# Side-chain swaps in a nanobody against an RRM domain

The target is an RRM domain-containing protein from Gnathostomata.

Target sequence: MNKLYIGNLSENAAPSDLESIFKDGPFLVKTGYTFVDYPDESWALKAIEALSGKIELQGKPIEVEHSVPKRCHHSEHHQTDPI

Starting nanobody, numbered sequentially along the chain: DVQLVESGGGLVQPGGSLRLSCAASGFTSDNYLESWFRQAPGKEREFIGAIRRRTLSPYYAVSEKGRFTISRDNSKNTLYLQMNSLRPEDTAVYYCAADDGSNPLPLPENFDYWGQGTLVTVSS

In silico complex, binder last:
């Protein structure tokens, strides 16, 4: 399964709103983001190209990106020197 | 057998409003994704927005800037597109389309069922 990060969601976004875009729930919607699984990379790439910055949900353009595991936590400090 | 029939197109002046209807029949579930597309002469079909009959929660292409509203009356099995503040560049054939939920990306090739279209002309 290819997991996509869905960001820039309204604070009012609910699982049912995402089901309209991504067909199947249930979604665990965090404040401002969620994740969606796609069956393969080809569909995941098509979803990114078709949706990211092009579709509005409740007046906000959604972000759609690959969910890539990071070496650090969710902190913004993961850009340390690799040496 | 799924059938979609658009109606309500016509000539309207700039700044006007128009409500399009799409009468649907033959759905085998409540999870179809229904959408509106349009195609201006010489251009590719453009996604406008979509709604799922089960959730009734619409979403839209960024380019619409809130001028268009999609809704659905499940009792009449009819999809609507309310278009406000119309401009000459909105002139196009408007299509409703439906997909049974397999691959619901807002791309024309992902929709199995299409209406014949209804023409909207925005002109003085």

All structures and binding effects here are computed, and only experiments could confirm them.

## CDR2, CDR3 and the target's helices

Would I regret ordering a nanobody with R52S, N103S and L105Y?

Prediction: Probably, as binding gets worse. The binder's Arg52 hydrogen-bonds to the backbone of target Glu19 and Ser20 and lies against Ser20 and Lys23. A short serine keeps only the packing on Ser20.

In CDR3, Ser103 only grazes target Trp43, while Tyr105 gives up leucine's contacts with target Trp43, Ala47 and Leu51, keeping Lys46 and adding Ala50. Either loop could account for the loss.

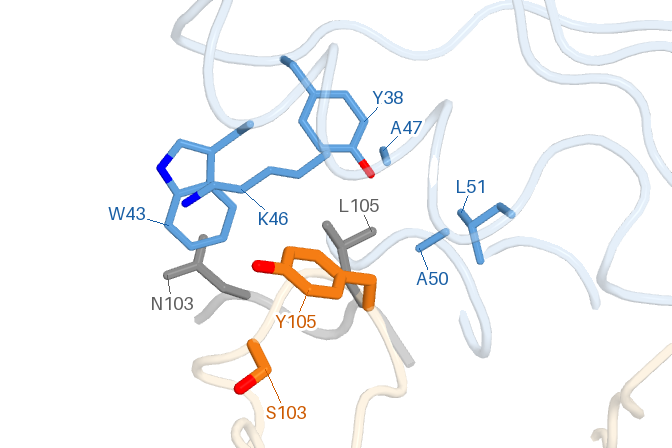
L105Y and N103S near target Trp43, Lys46 and Ala50, with old side chains gray, new ones orange and target residues blue. The close-ups each come from a single predicted structure, whose polar contacts are dashed; some don't hold up in repeat predictions, and the text doesn't count them.

Do N31I, R52Y and S57M make binding tighter, looser or the same?

Prediction: Far looser. The variant cannot be placed reliably on the target, so its contacts are unknown. It removes both the binder's Arg52 and the Ser57 hydroxyl that bonds to target Asp17, and greasier replacements plausibly suit this polar patch poorly. The binder's Asn31 had only skimmed the target.

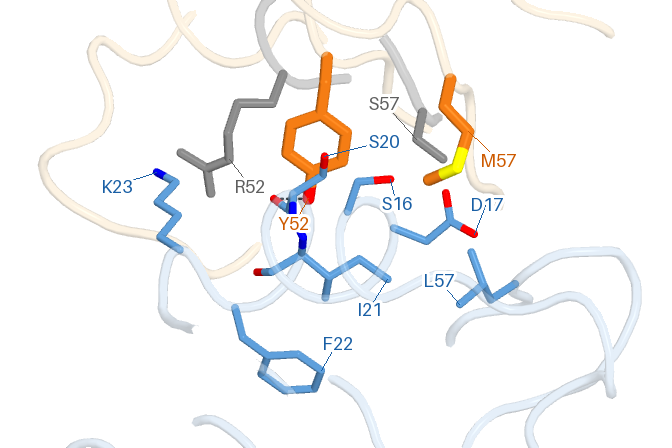
R52Y and S57M with target Asp17, Ser20 and Lys23.

What does N103S alone do to the interaction?

Prediction: Nothing notable, and the starting nanobody remains the best design so far. Serine rests against target Trp43 as asparagine does. This suggests that the first variant suffered mainly from R52S, L105Y or both.

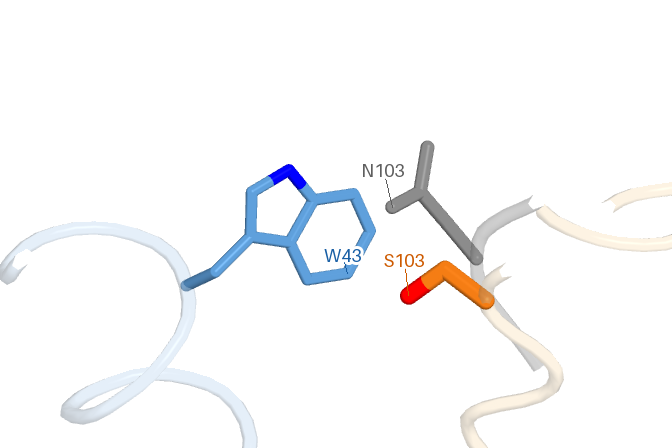
N103S beside target Trp43.

What's the binding verdict on S57R, G101E and N110D?

Prediction: Favorable, with stronger binding, and all three swaps carry forward. The binder's Arg57 turns a hydrogen bond with target Asp17 into a salt bridge and also reaches Ser16. The binder's Asp110 pairs with target Lys46, where asparagine only brushed Trp43.

Glu101 keeps glycine's backbone bond to target Lys23, and the binder's Asn103 gains a bond to that lysine's backbone. Complementary charges are a likely explanation, though no swap is tested alone.

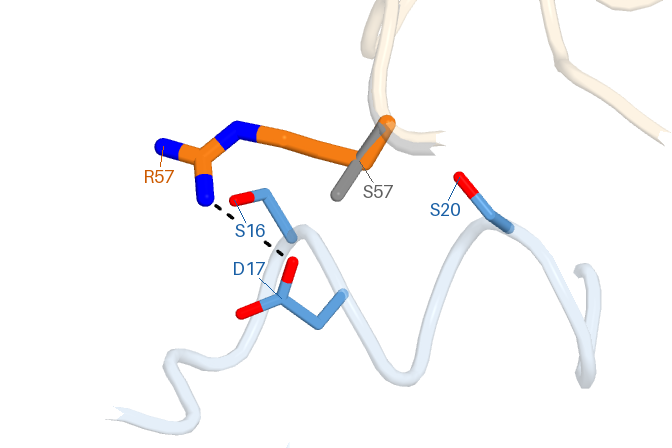
S57R beside target Ser16, Asp17 and Ser20.

In brief, what is the expected effect of N103D?

Prediction: No real effect on binding, so the swap is dropped. Aspartate keeps the bond to the backbone of target Lys23 and trades contact with Trp43 for Phe22 and Lys23. Binder position 103 seems to accept several small polar side chains.

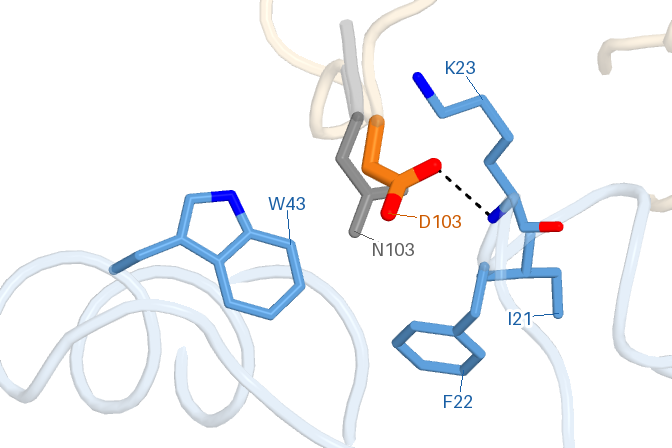
N103D among target Phe22, Lys23 and Trp43.

## Around the end of CDR2

Is Y59P a swap I'd regret ordering?

Prediction: Very likely, as binding gets far worse. The binder's Tyr59 lies across target Ser20, Ile21 and Ile55, and with proline no dependable binding arrangement emerges. Proline removes the aromatic ring and may also distort the backbone next door, where the binder's Tyr60 bonds to target Glu56.

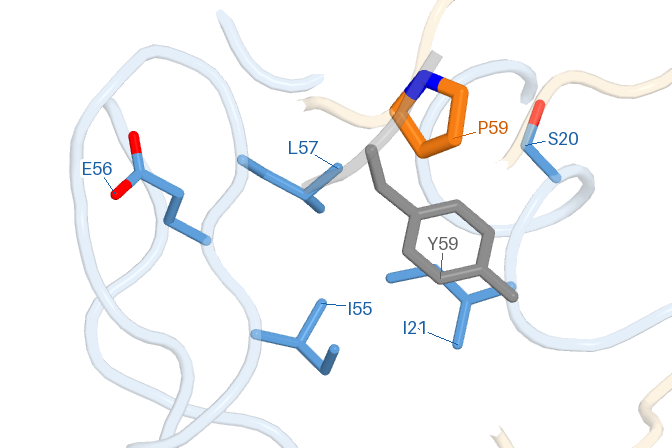
Y59P, overlaid on the earlier design's pose, with target Ser20, Ile21 and Ile55.

Tighter, looser or the same with N31D, P58L and D110L?

Prediction: Much looser. Leu110 touches target Trp43 but forfeits the salt bridge to Lys46. Binder positions 31 and 58 hardly meet the target before or after, yet the binder's Arg52 loses its hydrogen bonds to target Glu19 and Ser20, and Thr55 loses its bond to Ser20. A lost charge pair and a shifted CDR2 could both contribute.

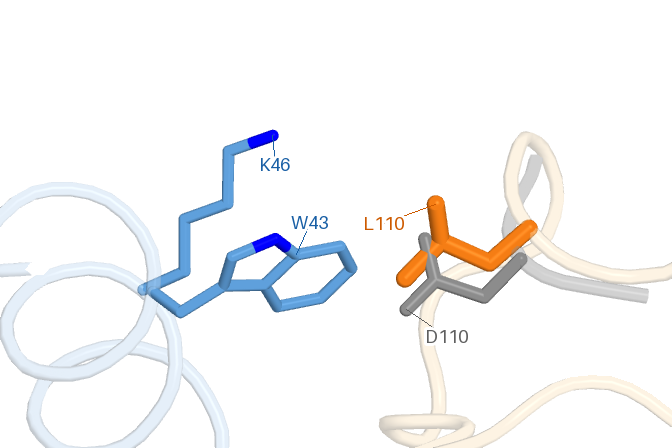
D110L beside target Trp43 and Lys46.

What do T55K, P58I and L105I do to the interaction?

Prediction: They loosen it greatly. Lys55 gains a salt bridge to target Glu19 but sacrifices threonine's hydrogen bond to Ser20, and Ile105 no longer reaches target Leu51. The binder's Arg57 and Asn103 also lose their hydrogen bonds to target Ser20 and Lys23, respectively. The new charge pair apparently cannot offset these scattered losses.

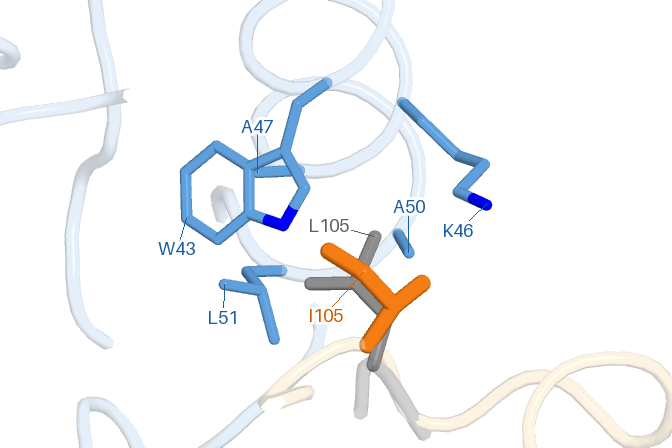
L105I among target Trp43, Lys46, Ala47 and Leu51.

## CDR1 and the edge of the interface

What's the verdict on Y32A?

Prediction: Favorable, with stronger binding, making this the best design so far. Neither tyrosine nor alanine holds a lasting contact with the target. The binder's Asn103 even loses its bond to target Lys23, and its Pro106 leaves target Ile55, so the contacts do not explain the gain.

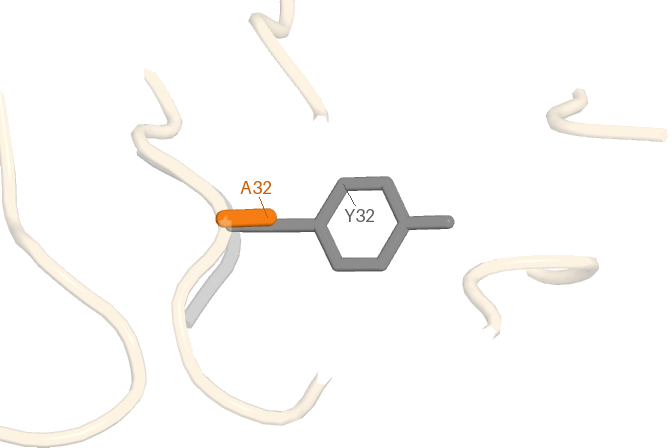
Y32A, with no target residue near enough to draw.

What effect should I expect from P58N?

Prediction: It should diminish binding sharply. Both side chains only graze the target, but with asparagine the binder's Arg52 and Thr55 lose their hydrogen bonds to target Ser20. Every replacement of Pro58 has come with some loss of CDR2 bonding to that serine, suggesting that the rigid proline holds its neighbours in position.

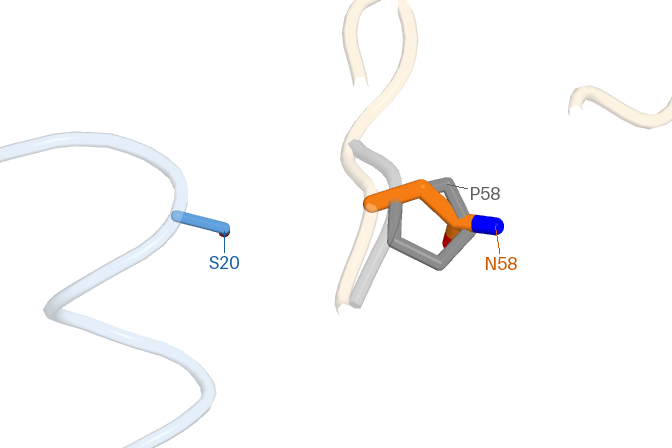
P58N near target Ser20.

## The patch around target Ile21 and Ile55

Would I regret ordering T55N, Y59F and P106S?

Prediction: Probably, since binding weakens. Phe59 covers the same target residues as tyrosine, and Asn55 still bonds to target Ser20 while adding a bond to the Ser16 backbone. Ser106, however, loses proline's packing against target Ala50 and Leu51, and the binder's Leu105 slips off target Lys46. That makes CDR3 a reasonable suspect, without clearing the other swaps.

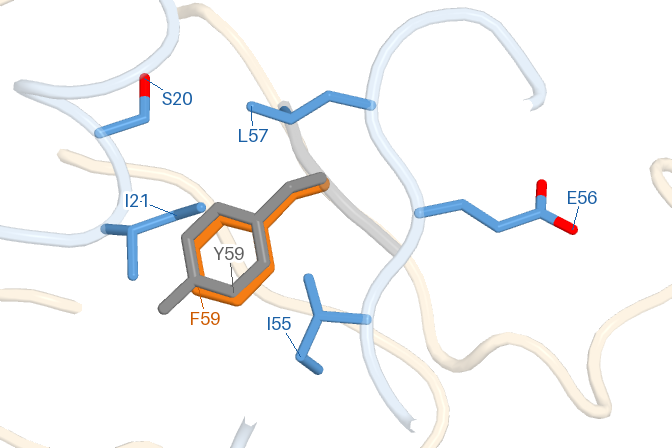
Y59F against target Ser20, Ile21 and Ile55.

Does Y59N leave binding tighter, looser or the same?

Prediction: Looser. Asparagine still touches target Ile21 and Ile55 and adds a hydrogen bond to the Ser20 backbone, but the binder's Arg52 and Thr55 lose theirs to that serine. A small amide probably covers the isoleucines less well than a ring, and it seems to unsettle the neighbouring bonds.

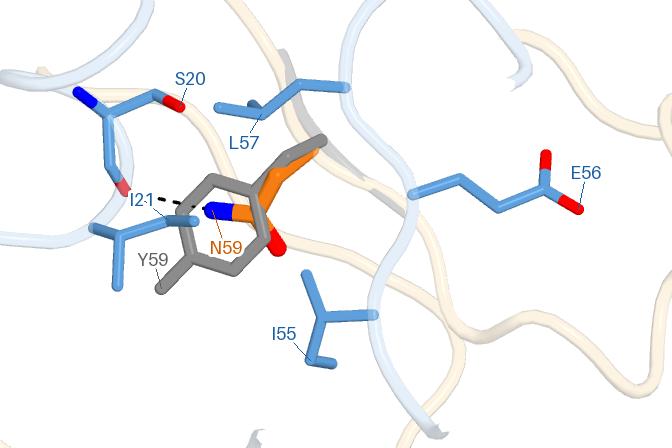
Y59N with target Ser20, Ile21 and Ile55.

What happens to the interaction with Y59E, S102D and P104A?

Prediction: It loosens drastically, leaving no trustworthy model of the complex. Beforehand, the binder's Ser102 skims target Lys23 and its Pro104 rests on target Trp43. Replacing Tyr59 with a charge beside the target's isoleucines is plausibly costly, though the three effects cannot be separated.

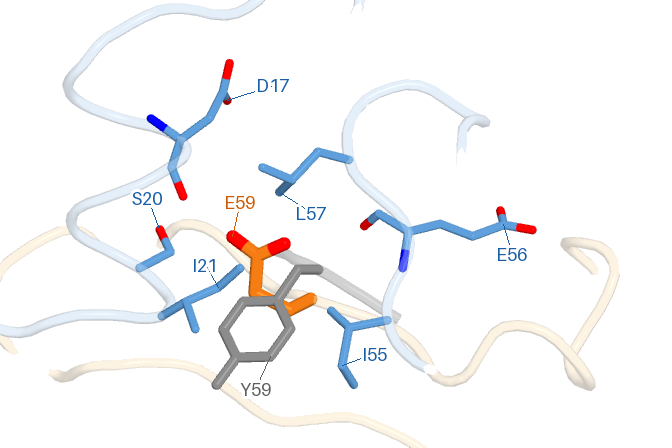
Y59E with target Asp17, Ser20, Ile21 and Ile55.

## The target helix from Trp43 to Leu51

What's the binding verdict on P104A, L105F and D112Q?

Prediction: Favorable, with stronger binding, and all three join the best design so far. In the preceding design, the binder's Leu105 contacts just target Lys46 and Ala47. Phenylalanine keeps both and extends to Phe22, Trp43, Ala50 and Leu51.

Ala104 gives up proline's contact with target Trp43, and binder position 112 has no steady contact either way. A flat ring filling this mostly hydrophobic surface is the likeliest explanation, although L105F is never tested alone.

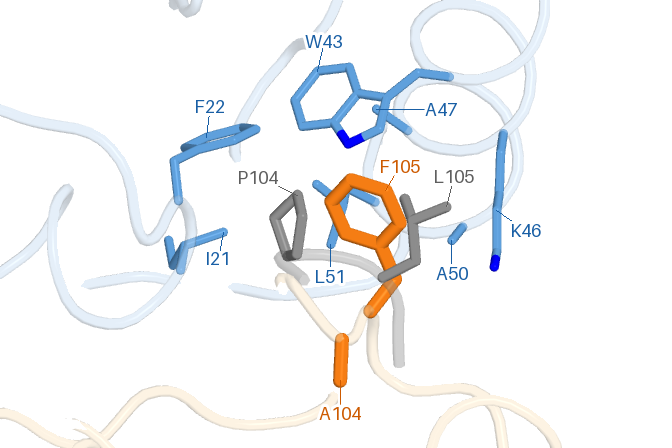
L105F and P104A among target Phe22, Trp43, Lys46 and Leu51.

Are A104F, F105W and D110W swaps I'd regret ordering?

Prediction: Very probably, as binding falls steeply. Phe104 reaches target Trp43, but Trp105 loses target Phe22 and Ala50. Trp110 cannot form the salt bridge to target Lys46, and the binder's Leu107 leaves that lysine too. The combined bulk may keep CDR3 from settling against the helix.

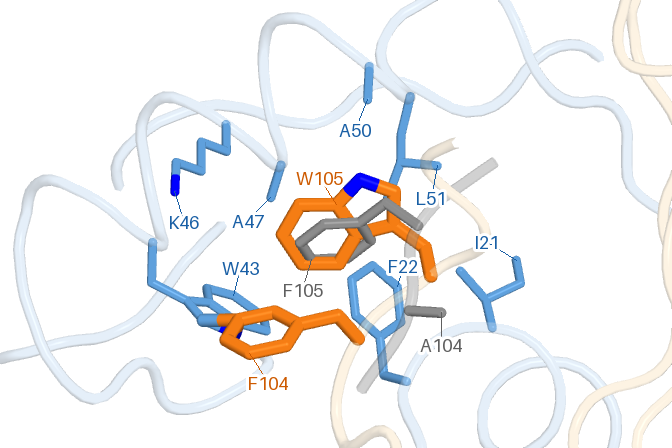
F105W and A104F among target Phe22, Trp43, Ala50 and Leu51.

## The target backbone at Glu19 and Ser20

In short, how is R52N expected to affect binding?

Prediction: It should diminish it greatly. Asparagine keeps a bond to the backbone of target Glu19 and still touches Ser20, but loses the Ser20 hydrogen bond and the Lys23 contact. The binder's Phe105 also leaves target Phe22, and a new salt bridge from its Arg54 to target Glu19 does not compensate. Arginine's reach and multiple hydrogen-bond donors appear to matter here.

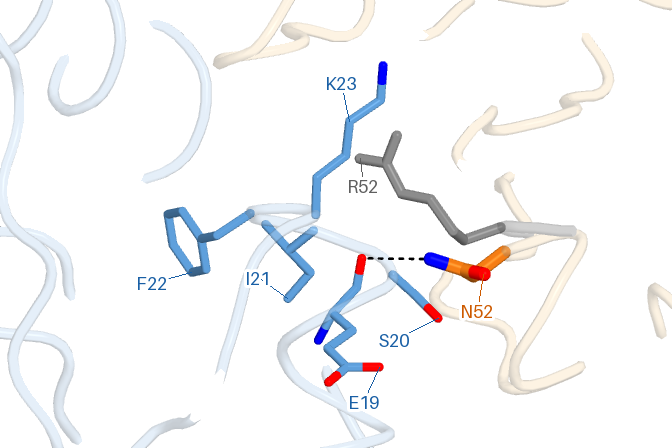
R52N beside target Glu19, Ser20 and Lys23.

## What this target wants from a binder

The best design overall carries Y32A, S57R, G101E, P104A, L105F, N110D and D112Q. Its interface is confidently modelled, and it is predicted to bind far better than the starting nanobody.

Final sequence: DVQLVESGGGLVQPGGSLRLSCAASGFTSDNALESWFRQAPGKEREFIGAIRRRTLRPYYAVSEKGRFTISRDNSKNTLYLQMNSLRPEDTAVYYCAADDESNAFPLPEDFQYWGQGTLVTVSS

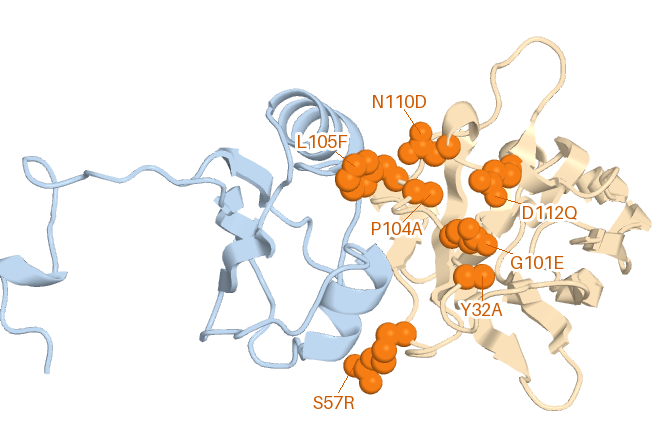
The whole final complex, with the target pale blue, the binder pale orange and side chains that differ from the start as orange spheres.

In CDR2, the predictions favor polar side chains that match the target's Ser16 to Lys23 stretch. The binder's Arg52 reaches the target backbone, Thr55 bonds to target Ser20, and Arg57 pairs with target Asp17. They also favor proline at binder position 58, probably for loop shape, and an aromatic ring at 59, with tyrosine the best supported, over target Ile21 and Ile55.

In CDR3, they favor phenylalanine at 105 against the target's Trp43 helix and aspartate at 110 opposite target Lys46, though each arrived with other swaps. The binder's Pro106 and Leu107 add nonpolar packing, while position 103 tolerates small polar alternatives. Framework residues Phe47, Tyr60 and Val62 contact the target's Lys54 to Glu56 loop but were never varied. Alanine is preferred at binder position 32 for reasons the contacts do not reveal.

The predictions argue against shortening Arg52, replacing Pro58 or removing the ring at 59. They also disfavor combinations that crowd CDR3 with large aromatics or give up the charge at 110.